# Mutations at the interface of a minibinder with a DUF4160 protein

The binder covers a surface of the target, a DUF4160 domain-containing protein from Cyanobacteriota, that is built mainly from β-strands, with a short helical segment and adjoining loops. Lysines and arginines are plentiful there, alongside a few hydrophobic side chains.

Target sequence: MPTVFQVGPYSFIFFSSDRGEPAHIHVKRDRQLVKFWLSPVSLAKNRGFKDHELNDISRLVEEYEQTFLEAWHDYFGT

Starting binder, 81 residues: SMSIEEMARRADRLIRQAENGGDIDAIIDQMLELLNALLEAIDRSQRRGDTAATARAERILDRVGQAIERYGPDYDNPANQ

The predicted pose of the binder on its target:
Amino acid sequence: MPTVFQVGPYSFIFFSSDRGEPAHIHVKRDRQLVKFWLSPVSLAKNRGFKDHELNDISRLVEEYEQTFLEAWHDYFGT
Amino acid sequence: SMSIEEMARRADRLIRQAENGGDIDAIIDQMLELLNALLEAIDRSQRRGDTAATARAERILDRVGQAIERYGPDYDNPANQ
């Protein structure tokens, strides 16, 4: 499932080609896309989000970290 | 609305343009718009139980997502410098 979780304007997505990588989540709004590693949460790559949005997204990813890790492992069978 | 085949053709064109050194900012903006269309198509195909259409659209989504990561500039992330 490419869309995992919707919070406010943000879509949290796993791509199916992410199998075998360290656990991470993509966050999309309109034409912005950011990748965060999970466990621990850290910024991997940002396209277009401003710093204050990155801070807000980072807090959301941290808040839902366990949920995203469980979804990652369920989706990829790990 | 755009068919899954049209979305595949657009993805192919955008990826080729990125490979050939086109206007990367414009190409990535179009790829992000195509991601929106693909997510909507996946939602529609899932609602109707069309697993073949869902799988096809997901494969296209993967190609576009990987292209955005590969060719897109990274702003405001010192870890990628």

In the starting complex, binder helix 2 lies against target I13, K28, R31 and R47. Helix 3 reaches target P2, F15, S16, S17 and K35, and the following loop runs beside target K45 to R47. All structures and binding changes described here come from computational prediction, and none is a laboratory measurement. Each design mutates the template, meaning the best binder up to that point.

## L35M

Replacing binder L35 in helix 2 with methionine improves predicted binding. Leucine contacts only target K28, whereas methionine also reaches F15. Binder L32 gains a backbone hydrogen bond to K28, although some contacts disappear, including that of binder L61 with F15. The longer, flexible side chain probably spans the gap between the aromatic ring and the lysine more easily. L35M enters the template.

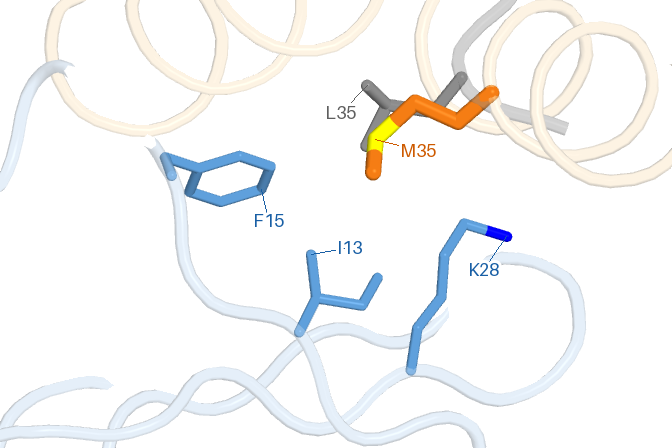
L35M, with the old side chain in gray, the new one in orange, and target I13, F15 and K28 in blue. Each close-up shows one of several predicted models, with close polar atoms joined by dashes; the description keeps to bonds found in a majority of the models.

## D74E

With D74E in the binder loop, predicted binding is essentially unchanged. Aspartate only grazes target K45, and glutamate finds no lasting partner, so little appears to be gained or lost. The template keeps D74.

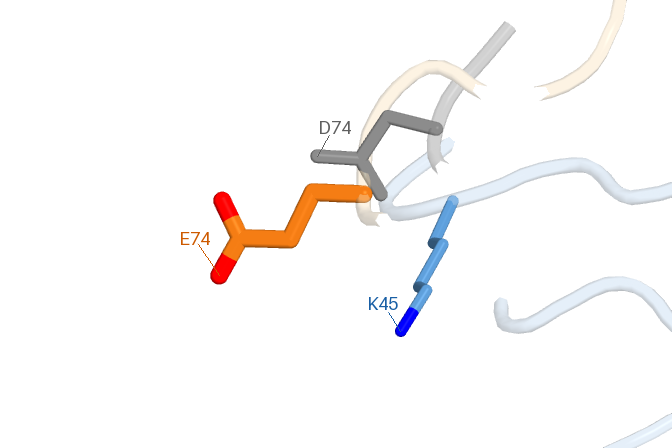
D74E beside target K45.

## L32F and L61Y

Combining L32F in helix 2 with L61Y in helix 3 lowers predicted affinity. Binder F32 still meets target K28 and R31, but exchanges L33 for Q32 and loses the backbone hydrogen bond to K28. Binder Y61 adds target F15 to its contact with P2. The binder shifts, and its D29 salt bridge moves from target R47 to R31. The larger rings may not fit the original pose, though their effects cannot be separated. Neither is kept.

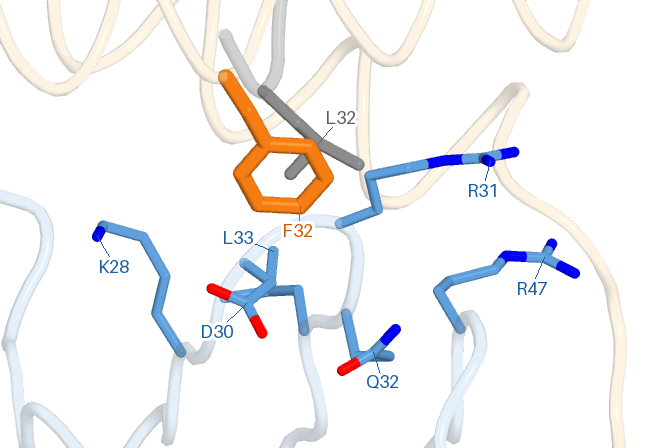
L32F among target K28, R31, Q32 and L33.

## N36Y and D74E

When N36Y in helix 2 accompanies the loop mutation D74E, predicted binding is greatly reduced. Binder N36 hydrogen-bonds to target K28 in the template, but the new design cannot be placed reliably, so its contacts are unknown. Since D74E alone is neutral, N36Y is the likely cause, perhaps because a bulky ring cannot stand in for a small amide. The template is retained.

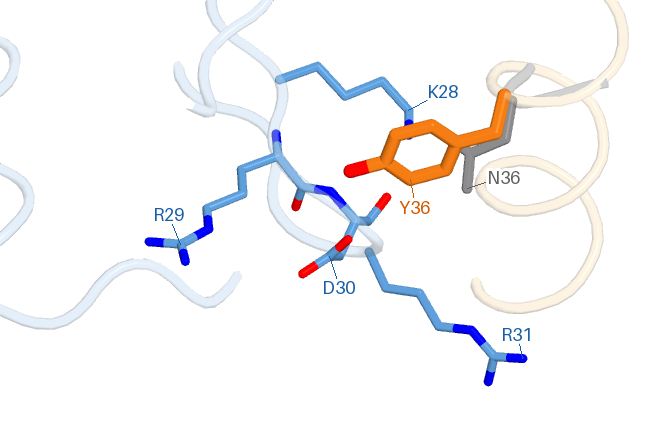
N36Y overlaid on the template pose, near target K28, D30 and R31.

## L32E and N77E

Predicted affinity is lower for the design carrying L32E in helix 2 and N77E in the loop. Binder E32 keeps the backbone hydrogen bond to target K28 and forms a salt bridge with R47, but gives up leucine's packing against K28, R31 and L33. Binder N36 switches its hydrogen bond from K28 to the target D30 backbone, and position 77, previously free, merely brushes target N46. Lost nonpolar contact plausibly outweighs the new ion pair, although neither mutation is tested alone. Both are dropped.

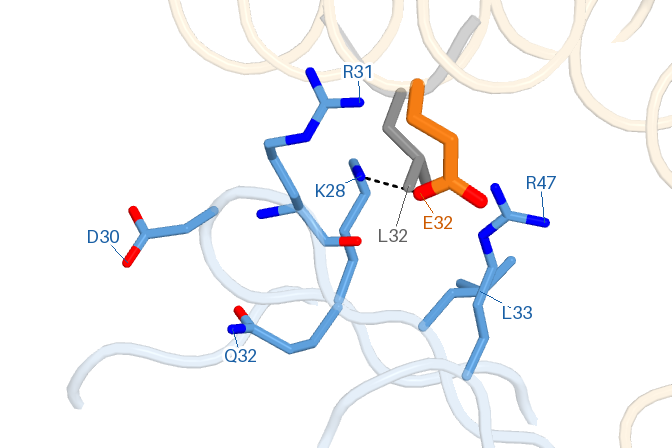
L32E with target K28, R31, L33 and R47.

## E69Q

The helix 3 mutation E69Q leaves predicted binding about the same. Glutamate forms a salt bridge with target K35, a hydrogen bond to H26 and a backbone hydrogen bond to K45, while glutamine simply rests against H26. Binder N36 gains a hydrogen bond to the target D30 backbone. The negative charge at position 69 thus seems dispensable, but the template stays as it is.

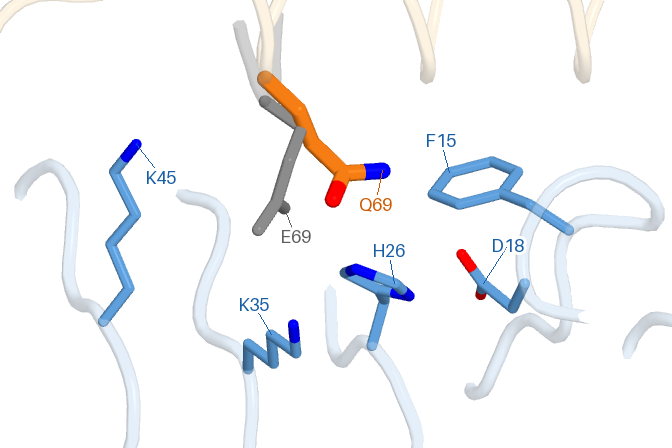
E69Q near target H26, K35 and K45.

## D25Y and G72W

Together, D25Y in helix 2 and G72W in the loop have no clear effect on predicted affinity. Glycine hardly reaches target K45, whereas tryptophan spreads over L33, V34 and K45 to R47 and makes a backbone hydrogen bond to K45. Meanwhile, binder position 25 loses its salt bridge with target R47, and binder Y75 loses contact with the same arginine. Gains and losses may cancel. Neither mutation is carried forward.

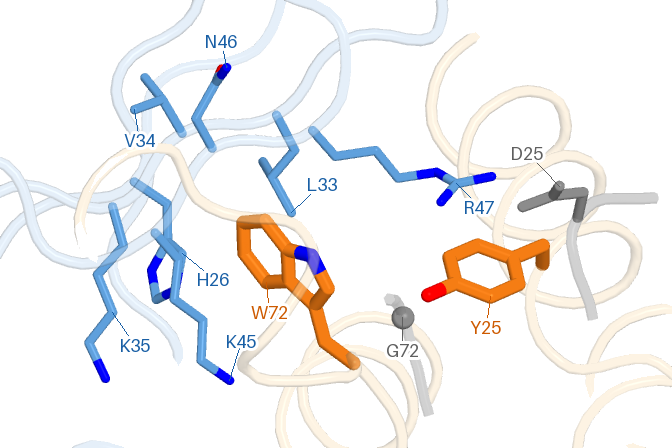
G72W and D25Y with target L33, V34, K45, N46 and R47.

## E69Q and G72Q

Pairing E69Q with the loop mutation G72Q gives higher predicted affinity. Binder Q69 again trades glutamate's polar bonds for contact with target H26. Binder Q72 lies along target K45 and R47 and makes a backbone hydrogen bond to K45, which glycine lacks, while binder Y75 leaves R47. Because E69Q alone is neutral, the gain probably comes from Q72 engaging this basic strand, at least when Q69 is present. Both mutations join the template.

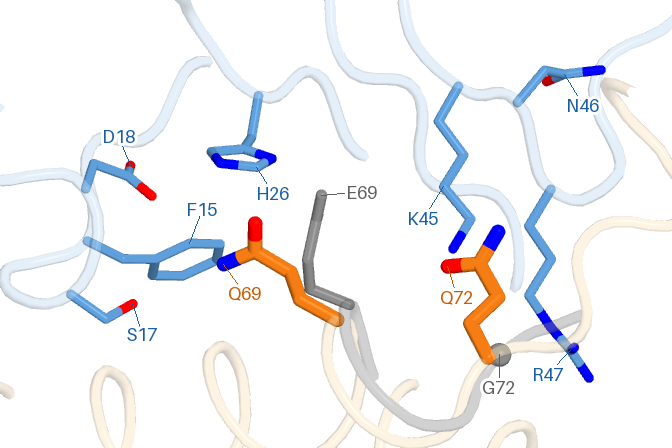
E69Q and G72Q with target H26, K45 and R47.

## L32P and D62T

Introducing L32P in helix 2 and D62T in helix 3 sharply reduces predicted binding, and no dependable complex emerges. In the template, binder L32 sits against target K28, R31 and L33, and binder D62 touches F15 and hydrogen-bonds to S16. Proline can break a helix, and threonine lacks aspartate's carboxylate, so either could be responsible. Both are discarded.

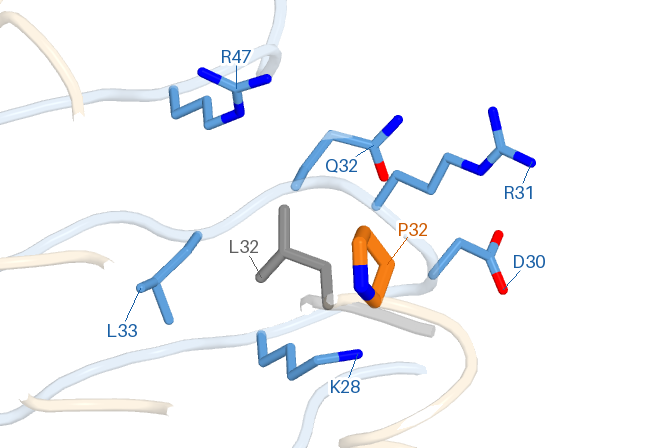
L32P overlaid on the template pose, with target K28, R31 and L33.

## M35Q and N77L

The design with M35Q in helix 2 and N77L in the loop has far lower predicted affinity, and its position on the target is uncertain. In the template, binder M35 contacts target F15 and K28, while binder N77 only skims A44. A polar amide next to F15 is therefore the more plausible cause, although N77L cannot be excluded. The template is unaltered.

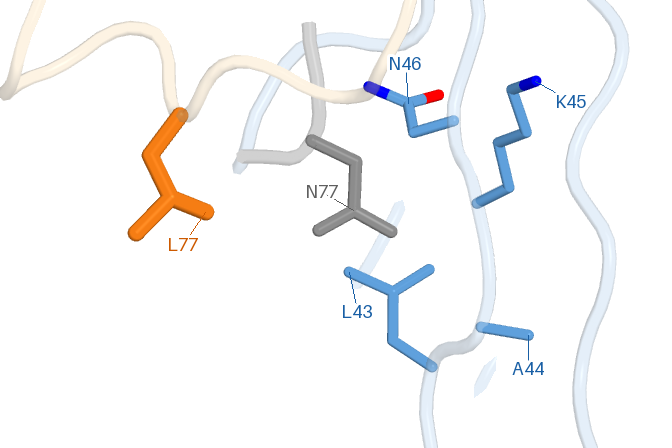
N77L overlaid on the template pose, beside target A44, K45 and N46.

## D25W and N77V

With D25W in helix 2 and N77V in the loop, predicted binding is reduced. Tryptophan leans on target R47 without aspartate's salt bridge or backbone hydrogen bond. Binder position 77 stays peripheral, moving from target A44 to N46. The result is consistent with R47 favoring an acidic partner, but the design does not isolate D25W. Neither mutation is adopted.

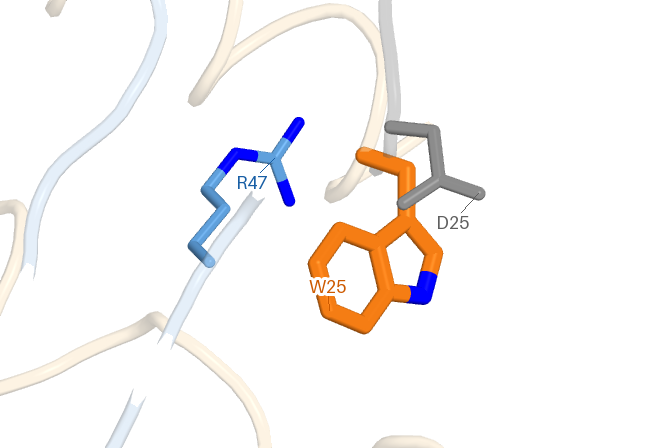
D25W next to target R47.

## M35L

Reverting helix 2 with M35L lowers predicted affinity. Leucine retains target K28 but loses F15, and a new contact between binder L61 and target P2 does not compensate. This mirrors L35M and supports the inference that reaching F15 from position 35 matters. M35 stays.

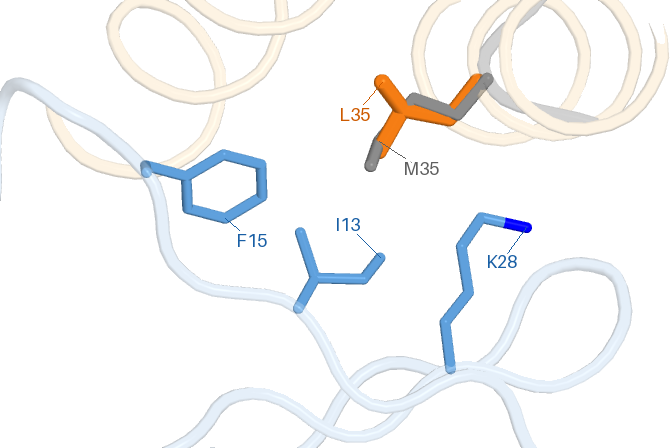
M35L with target I13, F15 and K28.

## Q69R

Q69R in helix 3 reduces predicted binding. Arginine leaves glutamine's partner, target H26, to hydrogen-bond with S17 and form a salt bridge with D18. Binder Q72 also loses its backbone hydrogen bond to target K45. That loss, or the added positive charge near a basic surface, may cost more than the new bonds return. The template keeps Q69.

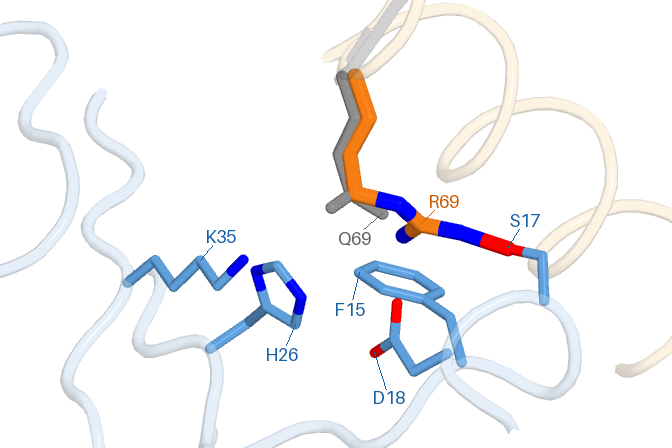
Q69R among target S17, D18 and H26.

## D29R

After the charge reversal D29R in helix 2, predicted affinity is lower. Aspartate forms salt bridges with target R31 and R47, whereas arginine only lies against R31. Replacing attraction with like charges is the likely explanation, and D29 is retained.

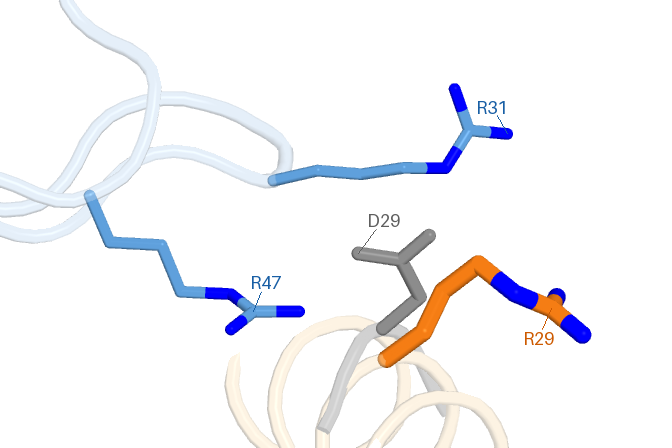
D29R with target R31 and R47.

## Q72D and D74E

The loop mutations Q72D and D74E together improve predicted binding. In the template, binder Q72 contacts target K45 and R47, and binder D74 pairs with K45. Both new residues instead form salt bridges with R47. The binder shifts, so that its N36, L39 and E58 gain contacts with target D30, S11 and T3, respectively, while R47 loses its salt bridge with binder D29 and its backbone hydrogen bond with binder D25.

Gathering acidic loop residues around R47 probably helps. D74E alone is neutral on an earlier template, which points to Q72D or to the combination. Both enter the template.

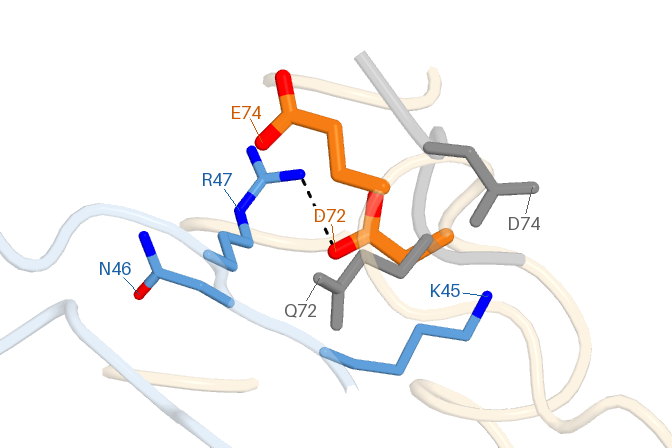
Q72D and D74E beside target K45, N46 and R47.

## L39R and D62V

For L39R in helix 2 with D62V in helix 3, predicted affinity is much lower, and the binder has no reliable placement. In the template, binder L39 covers target V4, S11 and I13, a largely nonpolar patch that should suit arginine poorly. Valine's side chain cannot reproduce the hydrogen bonding of binder D62 to target S16. Either change could explain the result, and both are rejected.

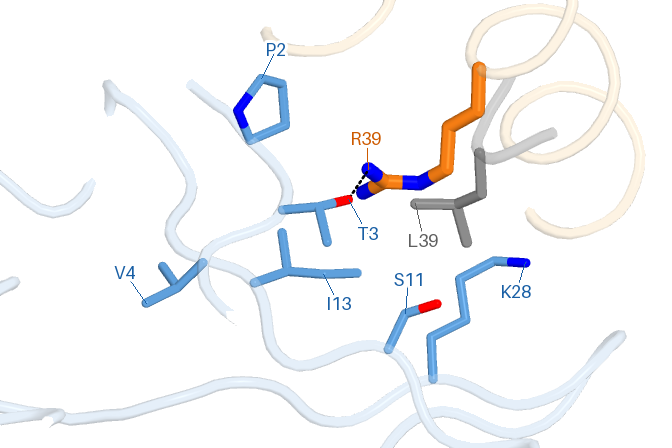
L39R overlaid on the template pose, near target V4, S11 and I13.

## D43V

D43V in helix 2 yields higher predicted affinity. Aspartate has no persistent target contact, and valine only brushes target Q6. Binder L39 and D62 lose contact with target S11 and F15, respectively. These contacts do not explain the gain. V43 becomes part of the template.

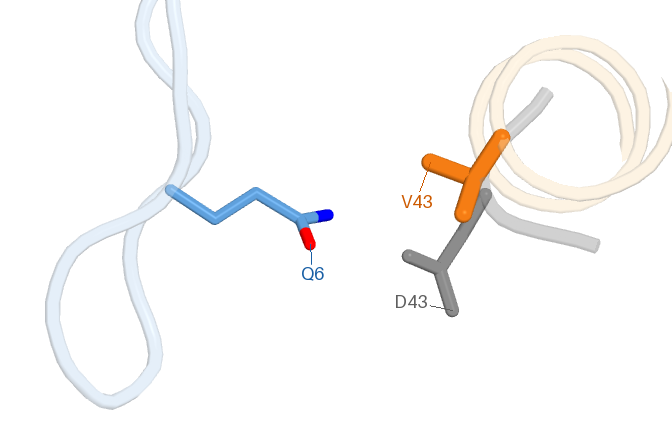
D43V near target Q6.

## I42F

Substituting I42F in helix 2 leaves predicted binding effectively unchanged. Phenylalanine reaches target V4, where isoleucine has no regular partner, but this peripheral contact appears to add little. I42 is kept.

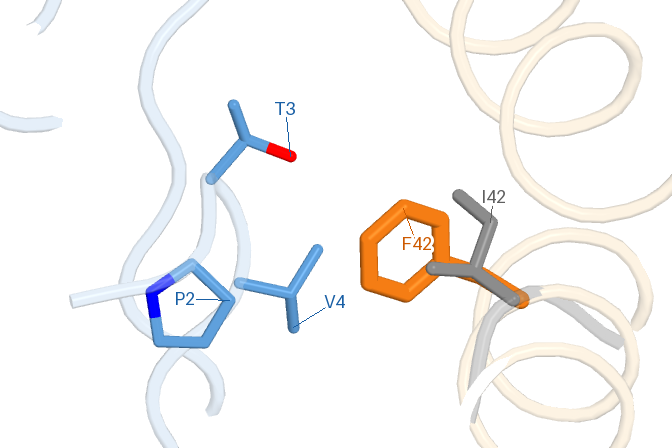
I42F with target P2, T3 and V4.

## The final design

The best design overall is the template established by D43V. It differs from the start by L35M, D43V, E69Q, G72D and D74E. Its predicted affinity is much higher, and its interface is modelled with confidence.

Final sequence: SMSIEEMARRADRLIRQAENGGDIDAIIDQMLELMNALLEAIVRSQRRGDTAATARAERILDRVGQAIQRYDPEYDNPANQ

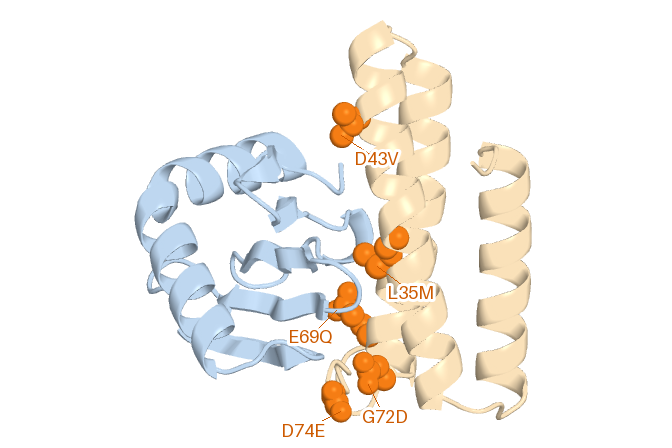
The final complex, with the target in pale blue, the binder in pale orange, and side chains that differ from the start as orange spheres.

## What the target favors in a binder

The predictions favor nonpolar side chains along binder helix 2: leucine at 32 against target K28, R31 and L33, methionine at 35 reaching F15, and leucine at 39 over I13. The evidence is strongest for M35, which is tested alone in both directions.

They also favor acidic partners for the target's arginines. Binder D25, D72 and E74 surround target R47, and binder D29 pairs with R31. Small polar residues supply hydrogen bonds, from binder N36 to target K28 and D30, and from binder D62 to S16 and S17. Position 69 accepts glutamate or glutamine, and valine is preferred to aspartate at 43 for unclear reasons. Binder Y75 contacts target H26, L33 to K35 and K45 in the final model, but no mutation tests its importance.

The predictions argue against arginine at binder positions 29 and 69 and against a bulky ring at 36. With less certainty, because the mutations come in pairs, they also disfavor replacing L32 or D62, removing the acid at 25, or placing a polar residue at 35 or a positive charge at 39. Extra contacts alone do not ensure better predicted binding, particularly when they displace existing ones.